The starting design is a 121-residue nanobody that sits against several strands and loops of a bacterial transporter protein.

Target sequence: MSYLVATVKQIESCENLHIVAFDYRGQTLRMMSLDLADAIAIGTKVKLTIKPSHIALAKNFEGELSCSNQLQTTIVSITNGELLSAIKLDFLGTLLESIVTLSSSQRMDLRVGEEIVALIKASELSIDEVIND

Starting nanobody: QVQLVESGGGLVQAGGSLRLSCAASGFTFSYYSMAWYRQAPGKEREWVAAIGSGGRSTRYADSVKGRFTISRDNAKNTVYLQMNSLKPEDTAVYYCNVRIYDDSGEPREYWGQGTQVTVSA

This is the structural model for those sequences.
């Protein structure tokens, strides 16, 4: 699991559906939730979580992507297994992990030190806990 | 061994400017984001600014936005904080910070010794 501490900046609601925007060091992140706890309000500080298998990577891509979270990162390590590749990323001082297939890592020629865009759908971002104080 | 060494602090009058430097060694500097934090007496350490590995992505705390500029020179393994329009409230020890993965693949956080900035009314 990858974790990121952010502050609630905006909440848009329609019935039980909520689109929550967070601020992390000036970067906006978006989460879609069908089940937003009542304690979550603008200004609330939270620990966000993302599964490594839900972080996609884009390299040298031109066009538009539906993923709400498109994060500029740098690859800081690559660990290859038999079928999978674990890609560790630096995102403005938060360390994230993406797990992709080994064949995808090889096809994309991923290299340590390279800048790459991390893609996270709003539905794959979630709140792990509220941070008080 | 990772080392971060801050310099450039000092005493300055309100409205003045200072430029802080942080010399980094012991890791591949160009791979990692760098950050500045500060700690005023009796207060918790607070984030001030961050810069992405390529120097293109910069972010600032609201209290310093428009007054401070973070930059880096990857050829010199150095990150800078240009502080303009200084206020007494900016008085603090300023720290350089990096989070890196060590050889075991675990994230580690490193800090410099700090440099004192004192802004007189």

All structures and binding outcomes here are computed predictions, not measurements. Numbering runs sequentially along each chain, with no antibody scheme.

In CDR1, Ser33 hydrogen-bonds to the target's Asp90. CDR2 meets target Thr74, CDR3 lies over target Val76, Lys88 and Leu95, and framework residues Tyr37 and Trp47 contact target Arg25. Each mutant is compared with the parent sequence, meaning the best design so far.

## Positions 33 and 51

The first mutant has glycine in place of Ser33 and valine in place of Ile51. Ser33 bonds to target Asp90 and the Leu92 backbone, while Ile51 only grazes Leu92. Predicted binding after these replacements deteriorates sharply, and no reliable pose emerges. Losing the serine hydroxyl is a plausible cause, although the two changes are not tested apart.

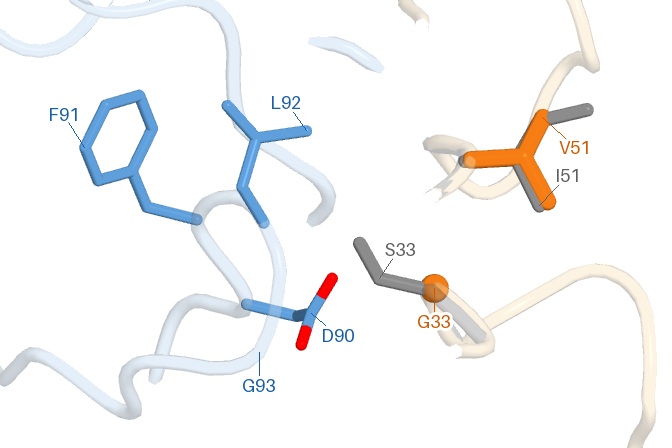
Gly33 and Val51 laid onto the parent's pose near target Asp90 and Leu92, with old side chains gray, new ones orange and target residues blue. Only one of the repeated predictions is pictured each time, with dashes for its possible hydrogen bonds; the text follows the consensus of the predictions, so the two can differ.

## Position 31

Methionine goes in place of Tyr31, which rests on target Val112 and Gly113. The model suggests this may render the nanobody a more potent binder, and Met31 is kept. It touches target Val76 and Val112, so a flexible, nonpolar chain may suit these two valines. Elsewhere, binder Arg99 loses its hydrogen bond to target Gly93.

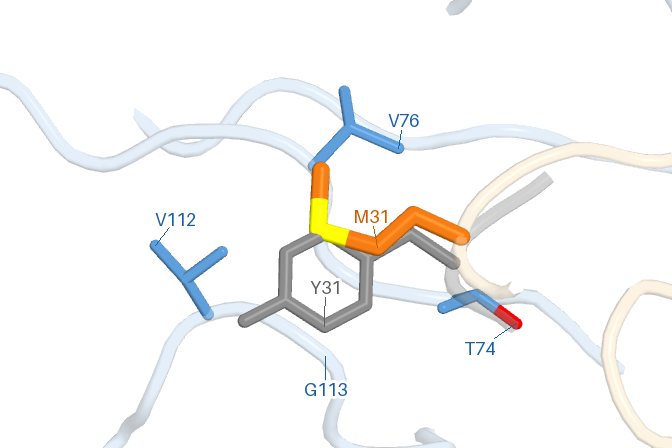
Methionine in place of Tyr31, beside target Val76, Val112 and Gly113.

## Position 53

Next comes tryptophan in place of Ser53, a CDR2 residue that touches and hydrogen-bonds to target Thr74. It would seem that this leaves predicted affinity far lower. The model cannot place the mutant with confidence, probably because the bulky ring does not fit where the small hydroxyl did.

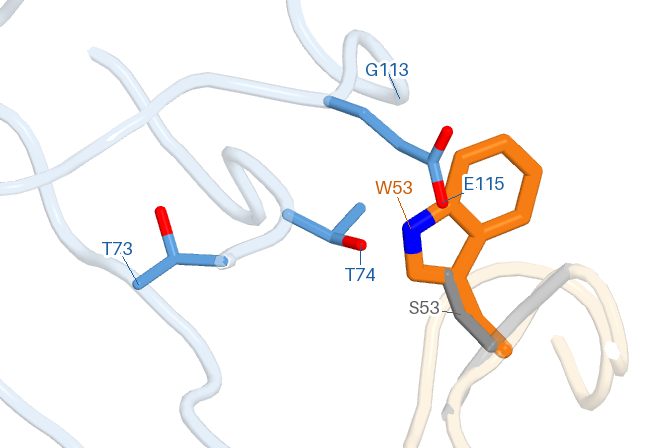
Tryptophan in place of Ser53, laid onto the parent's pose near target Thr74 and Glu115.

## Position 103

Serine stands in place of Asp103, a CDR3 residue with no lasting target contact. The computed verdict is that the change is inconsequential, so Asp103 stays. Serine finds no partner either, which suggests that the charge here matters little.

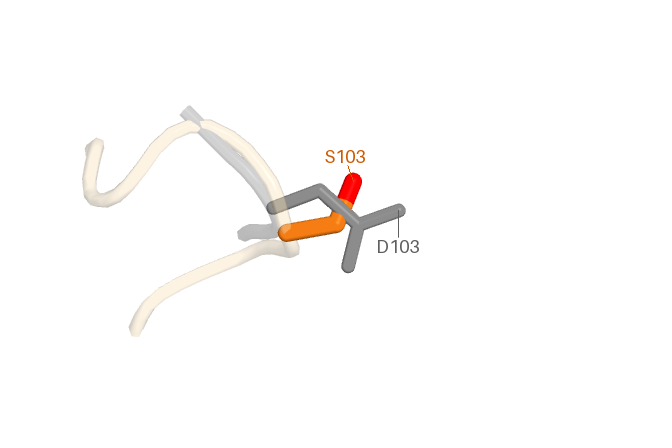
Serine in place of Asp103, with no target residue near enough to draw.

## Leucine at position 99

This mutant carries leucine in place of Arg99, which lies in CDR3 against target Gly93 and Leu95. Modelled binding deteriorates greatly, with no dependable pose. Leucine might look a natural partner for Leu95, but its side chain cannot hydrogen-bond, and the nearby target backbone may need a polar neighbor.

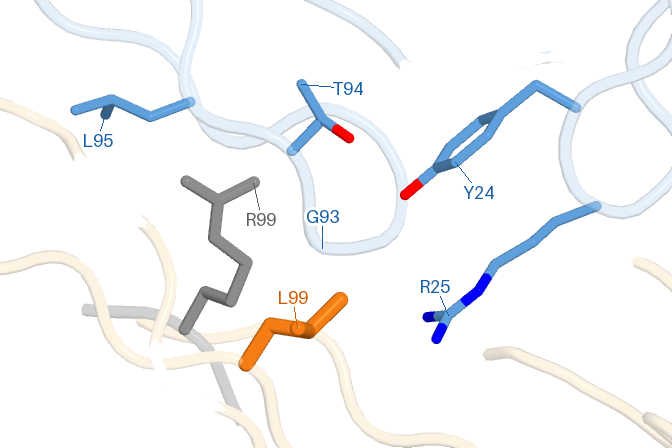
Leucine in place of Arg99, near target Arg25, Gly93 and Leu95.

## Asparagine at position 99

Asparagine now goes in place of Arg99, at the same contact with target Gly93 and Leu95. By prediction, this may make the nanobody more potent at binding, and Asn99 joins the parent sequence. It keeps the Leu95 contact and restores a hydrogen bond to the Gly93 backbone. A short polar side chain seems to fit well here, though contacts elsewhere also change.

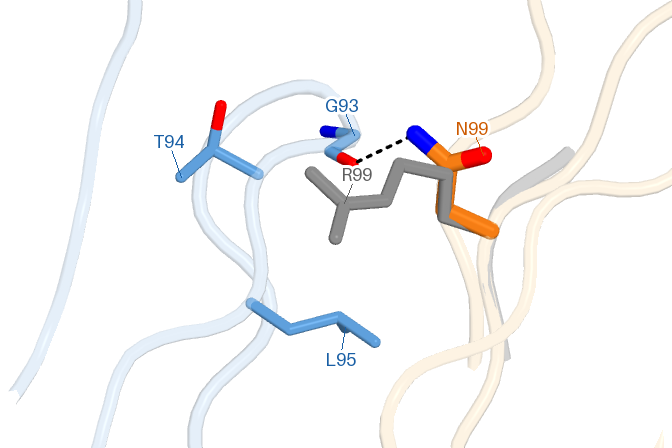
Asparagine in place of Arg99, beside target Gly93, Thr94 and Leu95.

## Positions 31 and 99

Leucine in place of Met31 comes with phenylalanine in place of Asn99. Met31 touches target Val76 and Val112, and Asn99 holds target Gly93 and Leu95. The pair appears to leave expected affinity much lower. The pose shifts: Leu31 retains only Val112, and Phe99 lies against target Arg25. Losing the Gly93 bond is a likely cause, but Leu31 may contribute.

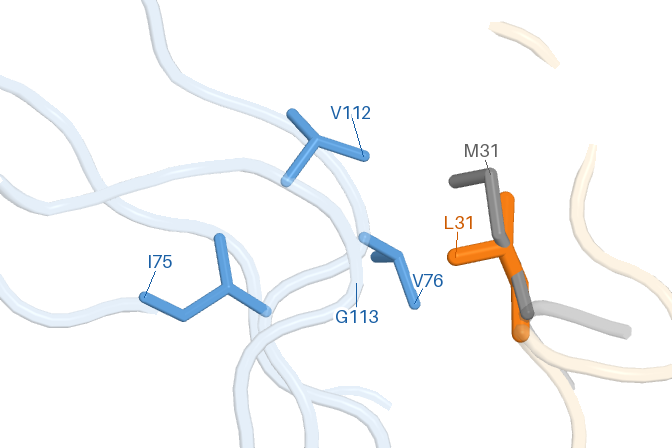
Leucine in place of Met31, near target Val76 and Val112.

## Positions 101 and 105

CDR3 receives isoleucine in place of Tyr101 and aspartate in place of Gly105. Tyr101 covers target Val76, Lys88 and Leu95 and bonds to the Leu96 backbone, while the backbone of Gly105 bonds to Lys88. The predicted verdict is neutral, and neither is kept. Asp105 adds a salt bridge to Lys88, but Ile101 gives up Val76 and Leu96, so gain and loss may cancel.

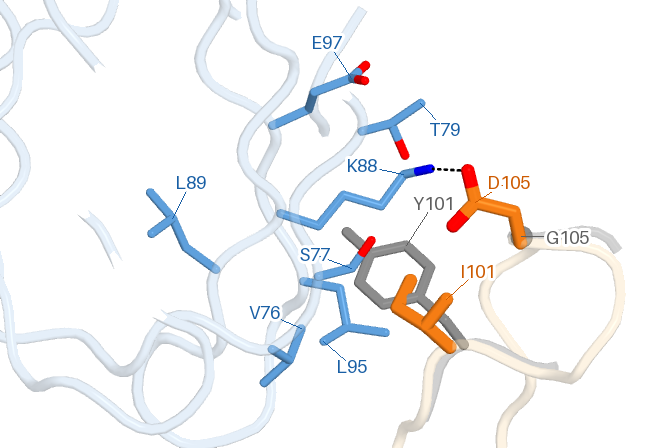
Isoleucine in place of Tyr101 and aspartate in place of Gly105, near target Val76, Lys88 and Leu95.

## Positions 97 and 99

Glutamine goes in place of Asn97, which brushes target Arg25, and leucine in place of Asn99, the partner of target Gly93 and Leu95. Computed binding deteriorates steeply. Gln97 bonds to Arg25, but Leu99 makes only glancing contacts, and in the shifted pose CDR1 loses packing against target Val76, Leu95 and Val112. Since Leu99 also fared badly alone, it is the likelier cause.

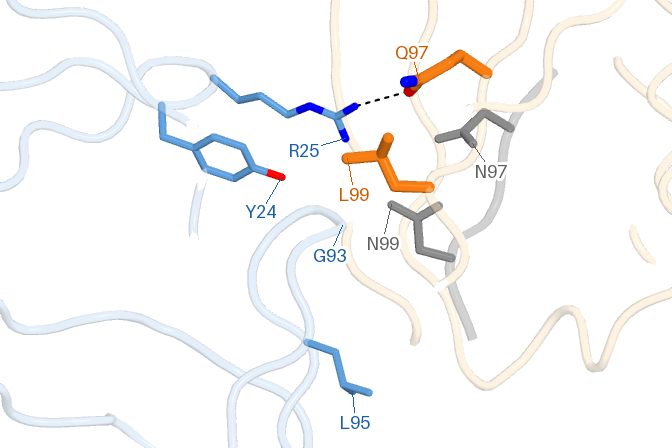
Glutamine in place of Asn97 and leucine in place of Asn99, near target Tyr24, Arg25 and Gly93.

## Position 57

In CDR2, isoleucine is put in place of Ser57, which scarcely reaches target Leu92. This may render the nanobody more potent in predicted binding, and Ile57 is carried forward. It settles against target Gln72, Thr73 and Glu115. The pose moves, with new hydrogen bonds from CDR3 and less packing from CDR1, so the benefit may reflect both the larger side chain and the new seating.

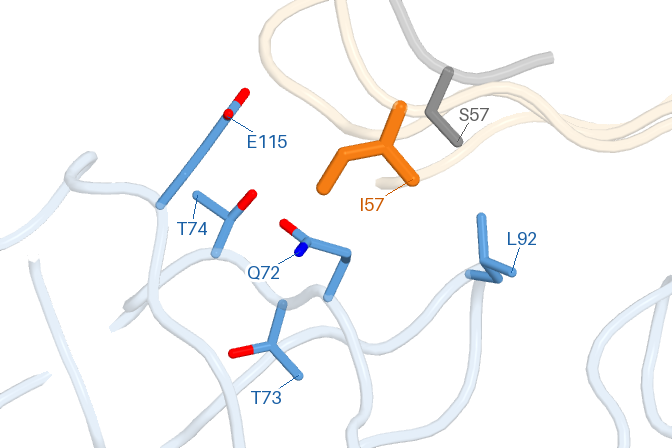
Isoleucine in place of Ser57, near target Gln72, Thr73 and Glu115.

## Positions 54 and 101

Serine in place of Gly54 is paired with phenylalanine in place of Tyr101. Gly54, in CDR2, has no stable partner, while Tyr101 now bonds to the target backbone from Gly93 to Leu95. It would seem that the pair leaves modelled affinity higher, and both are kept. Ser54 bonds to target Glu115, and Phe101, lacking the hydroxyl, returns to target Val76, Lys88 and Leu95. The new bond, the nonpolar packing or both could explain the gain.

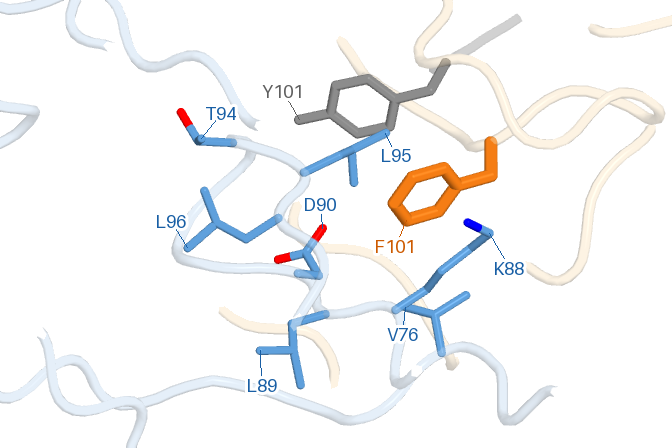
Phenylalanine in place of Tyr101, beside target Val76, Lys88 and Leu95.

## Position 100

Valine goes in place of Ile100, a CDR3 residue that only skims target Leu95. The model scores the mutant as essentially unchanged, and Ile100 remains. Valine makes the same faint contact, so the missing carbon probably did little at the interface.

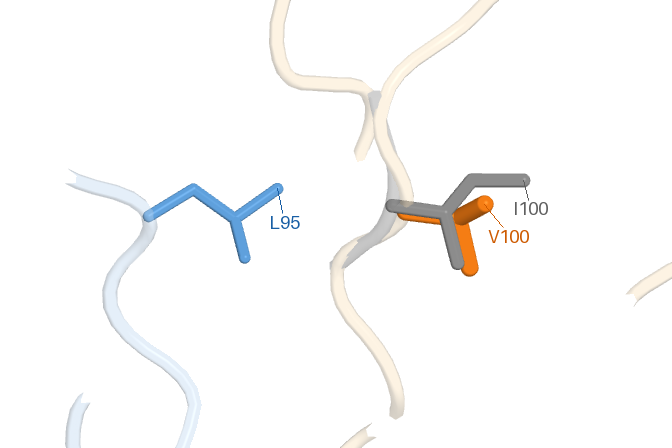
Valine in place of Ile100, near target Leu95.

## Position 32

CDR1 takes tryptophan in place of Tyr32, which leans on target Val76 and Leu95. Predicted binding deteriorates. Trp32 touches the same residues, but binder Ser33 loses a bond to target Gly93, and binder Pro107 leaves Leu95. The larger ring may disturb its neighbors.

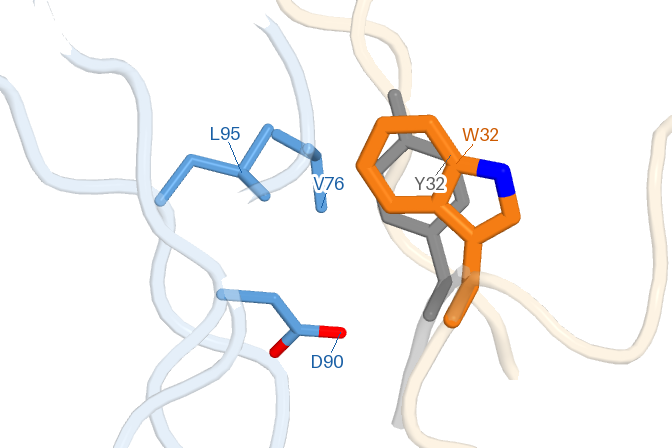
Tryptophan in place of Tyr32, near target Val76, Asp90 and Leu95.

## Positions 31 and 101

Tyrosine returns in place of Met31, which touches target Val112, and leucine goes in place of Phe101, which covers target Val76, Lys88 and Leu95. The mutant is predicted to be about equally potent, so the parent sequence stands. Tyr31 adds target Gly113, and Leu101 keeps the ring's partners. Position 101 may therefore not need an aromatic ring, although the two replacements could offset each other.

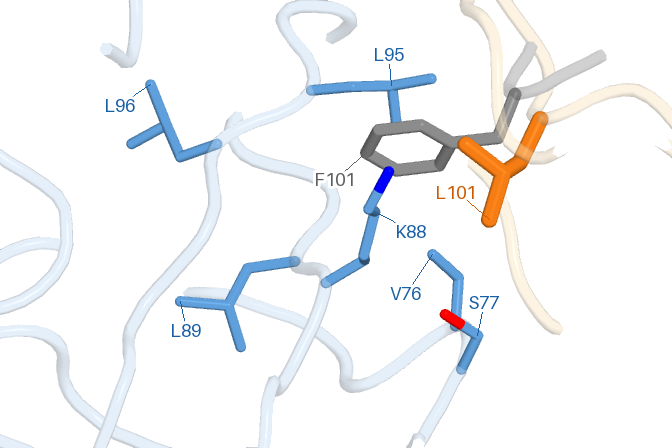
Leucine in place of Phe101, beside target Val76, Lys88 and Leu95.

## Position 33

Aspartate goes in place of Ser33, which bonds to target Asp90 and Gly93 and touches Leu92. This appears to leave computed affinity far lower, and no trustworthy pose is found. The likely reason is that a hydrogen-bond donor gives way to a negative charge that repels Asp90.

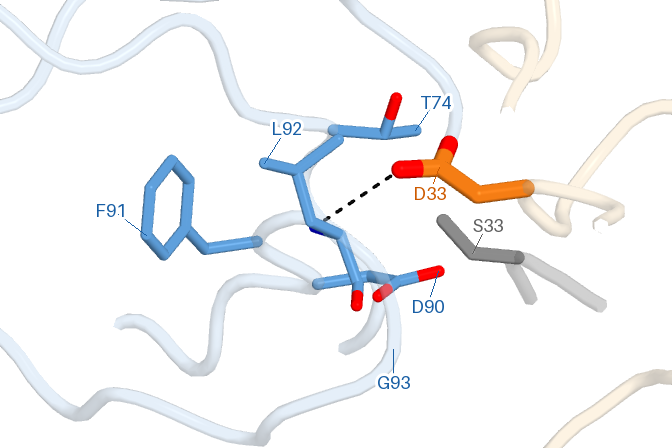
Aspartate in place of Ser33, laid onto the parent's pose near target Asp90, Leu92 and Gly93.

## The resulting design

The best design carries Met31, Ser54, Ile57, Asn99 and Phe101. It is predicted to bind far better than the starting nanobody, through a confidently modelled interface.

Final nanobody: QVQLVESGGGLVQAGGSLRLSCAASGFTFSMYSMAWYRQAPGKEREWVAAIGSSGRITRYADSVKGRFTISRDNAKNTVYLQMNSLKPEDTAVYYCNVNIFDDSGEPREYWGQGTQVTVSA

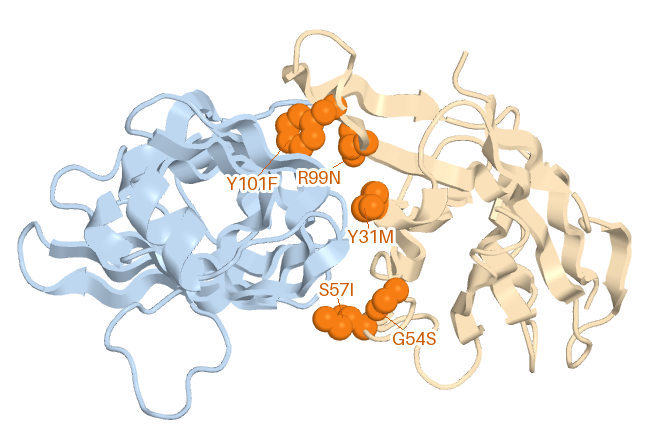
The final complex, with the target pale blue, the nanobody pale orange and the changed side chains as orange spheres.

The predictions favor small polar side chains at the binder's hydrogen-bonding sites: Ser33 for target Asp90, Ser53 for target Thr74 and Asn99 for the target's Gly93 backbone. Around them they favor nonpolar packing, with Tyr32 and Phe101 over target Val76 and Leu95, Met31 on target Val112 and Ile57 against target Gln72. Positions 31 and 101 seem to allow some variety. Target Glu115 takes a hydrogen bond from Ser54 and a salt bridge from Arg56, while the framework's Tyr37 and Trp47 hold target Arg25.

The same predictions argue against tryptophan at binder positions 32 and 53, aspartate at 33 and leucine at 99. Glycine at 33 and phenylalanine at 99 are also suspect, though each appears only alongside another replacement. An added contact is not enough to improve predicted binding if it costs packing or hydrogen bonds that matter as much.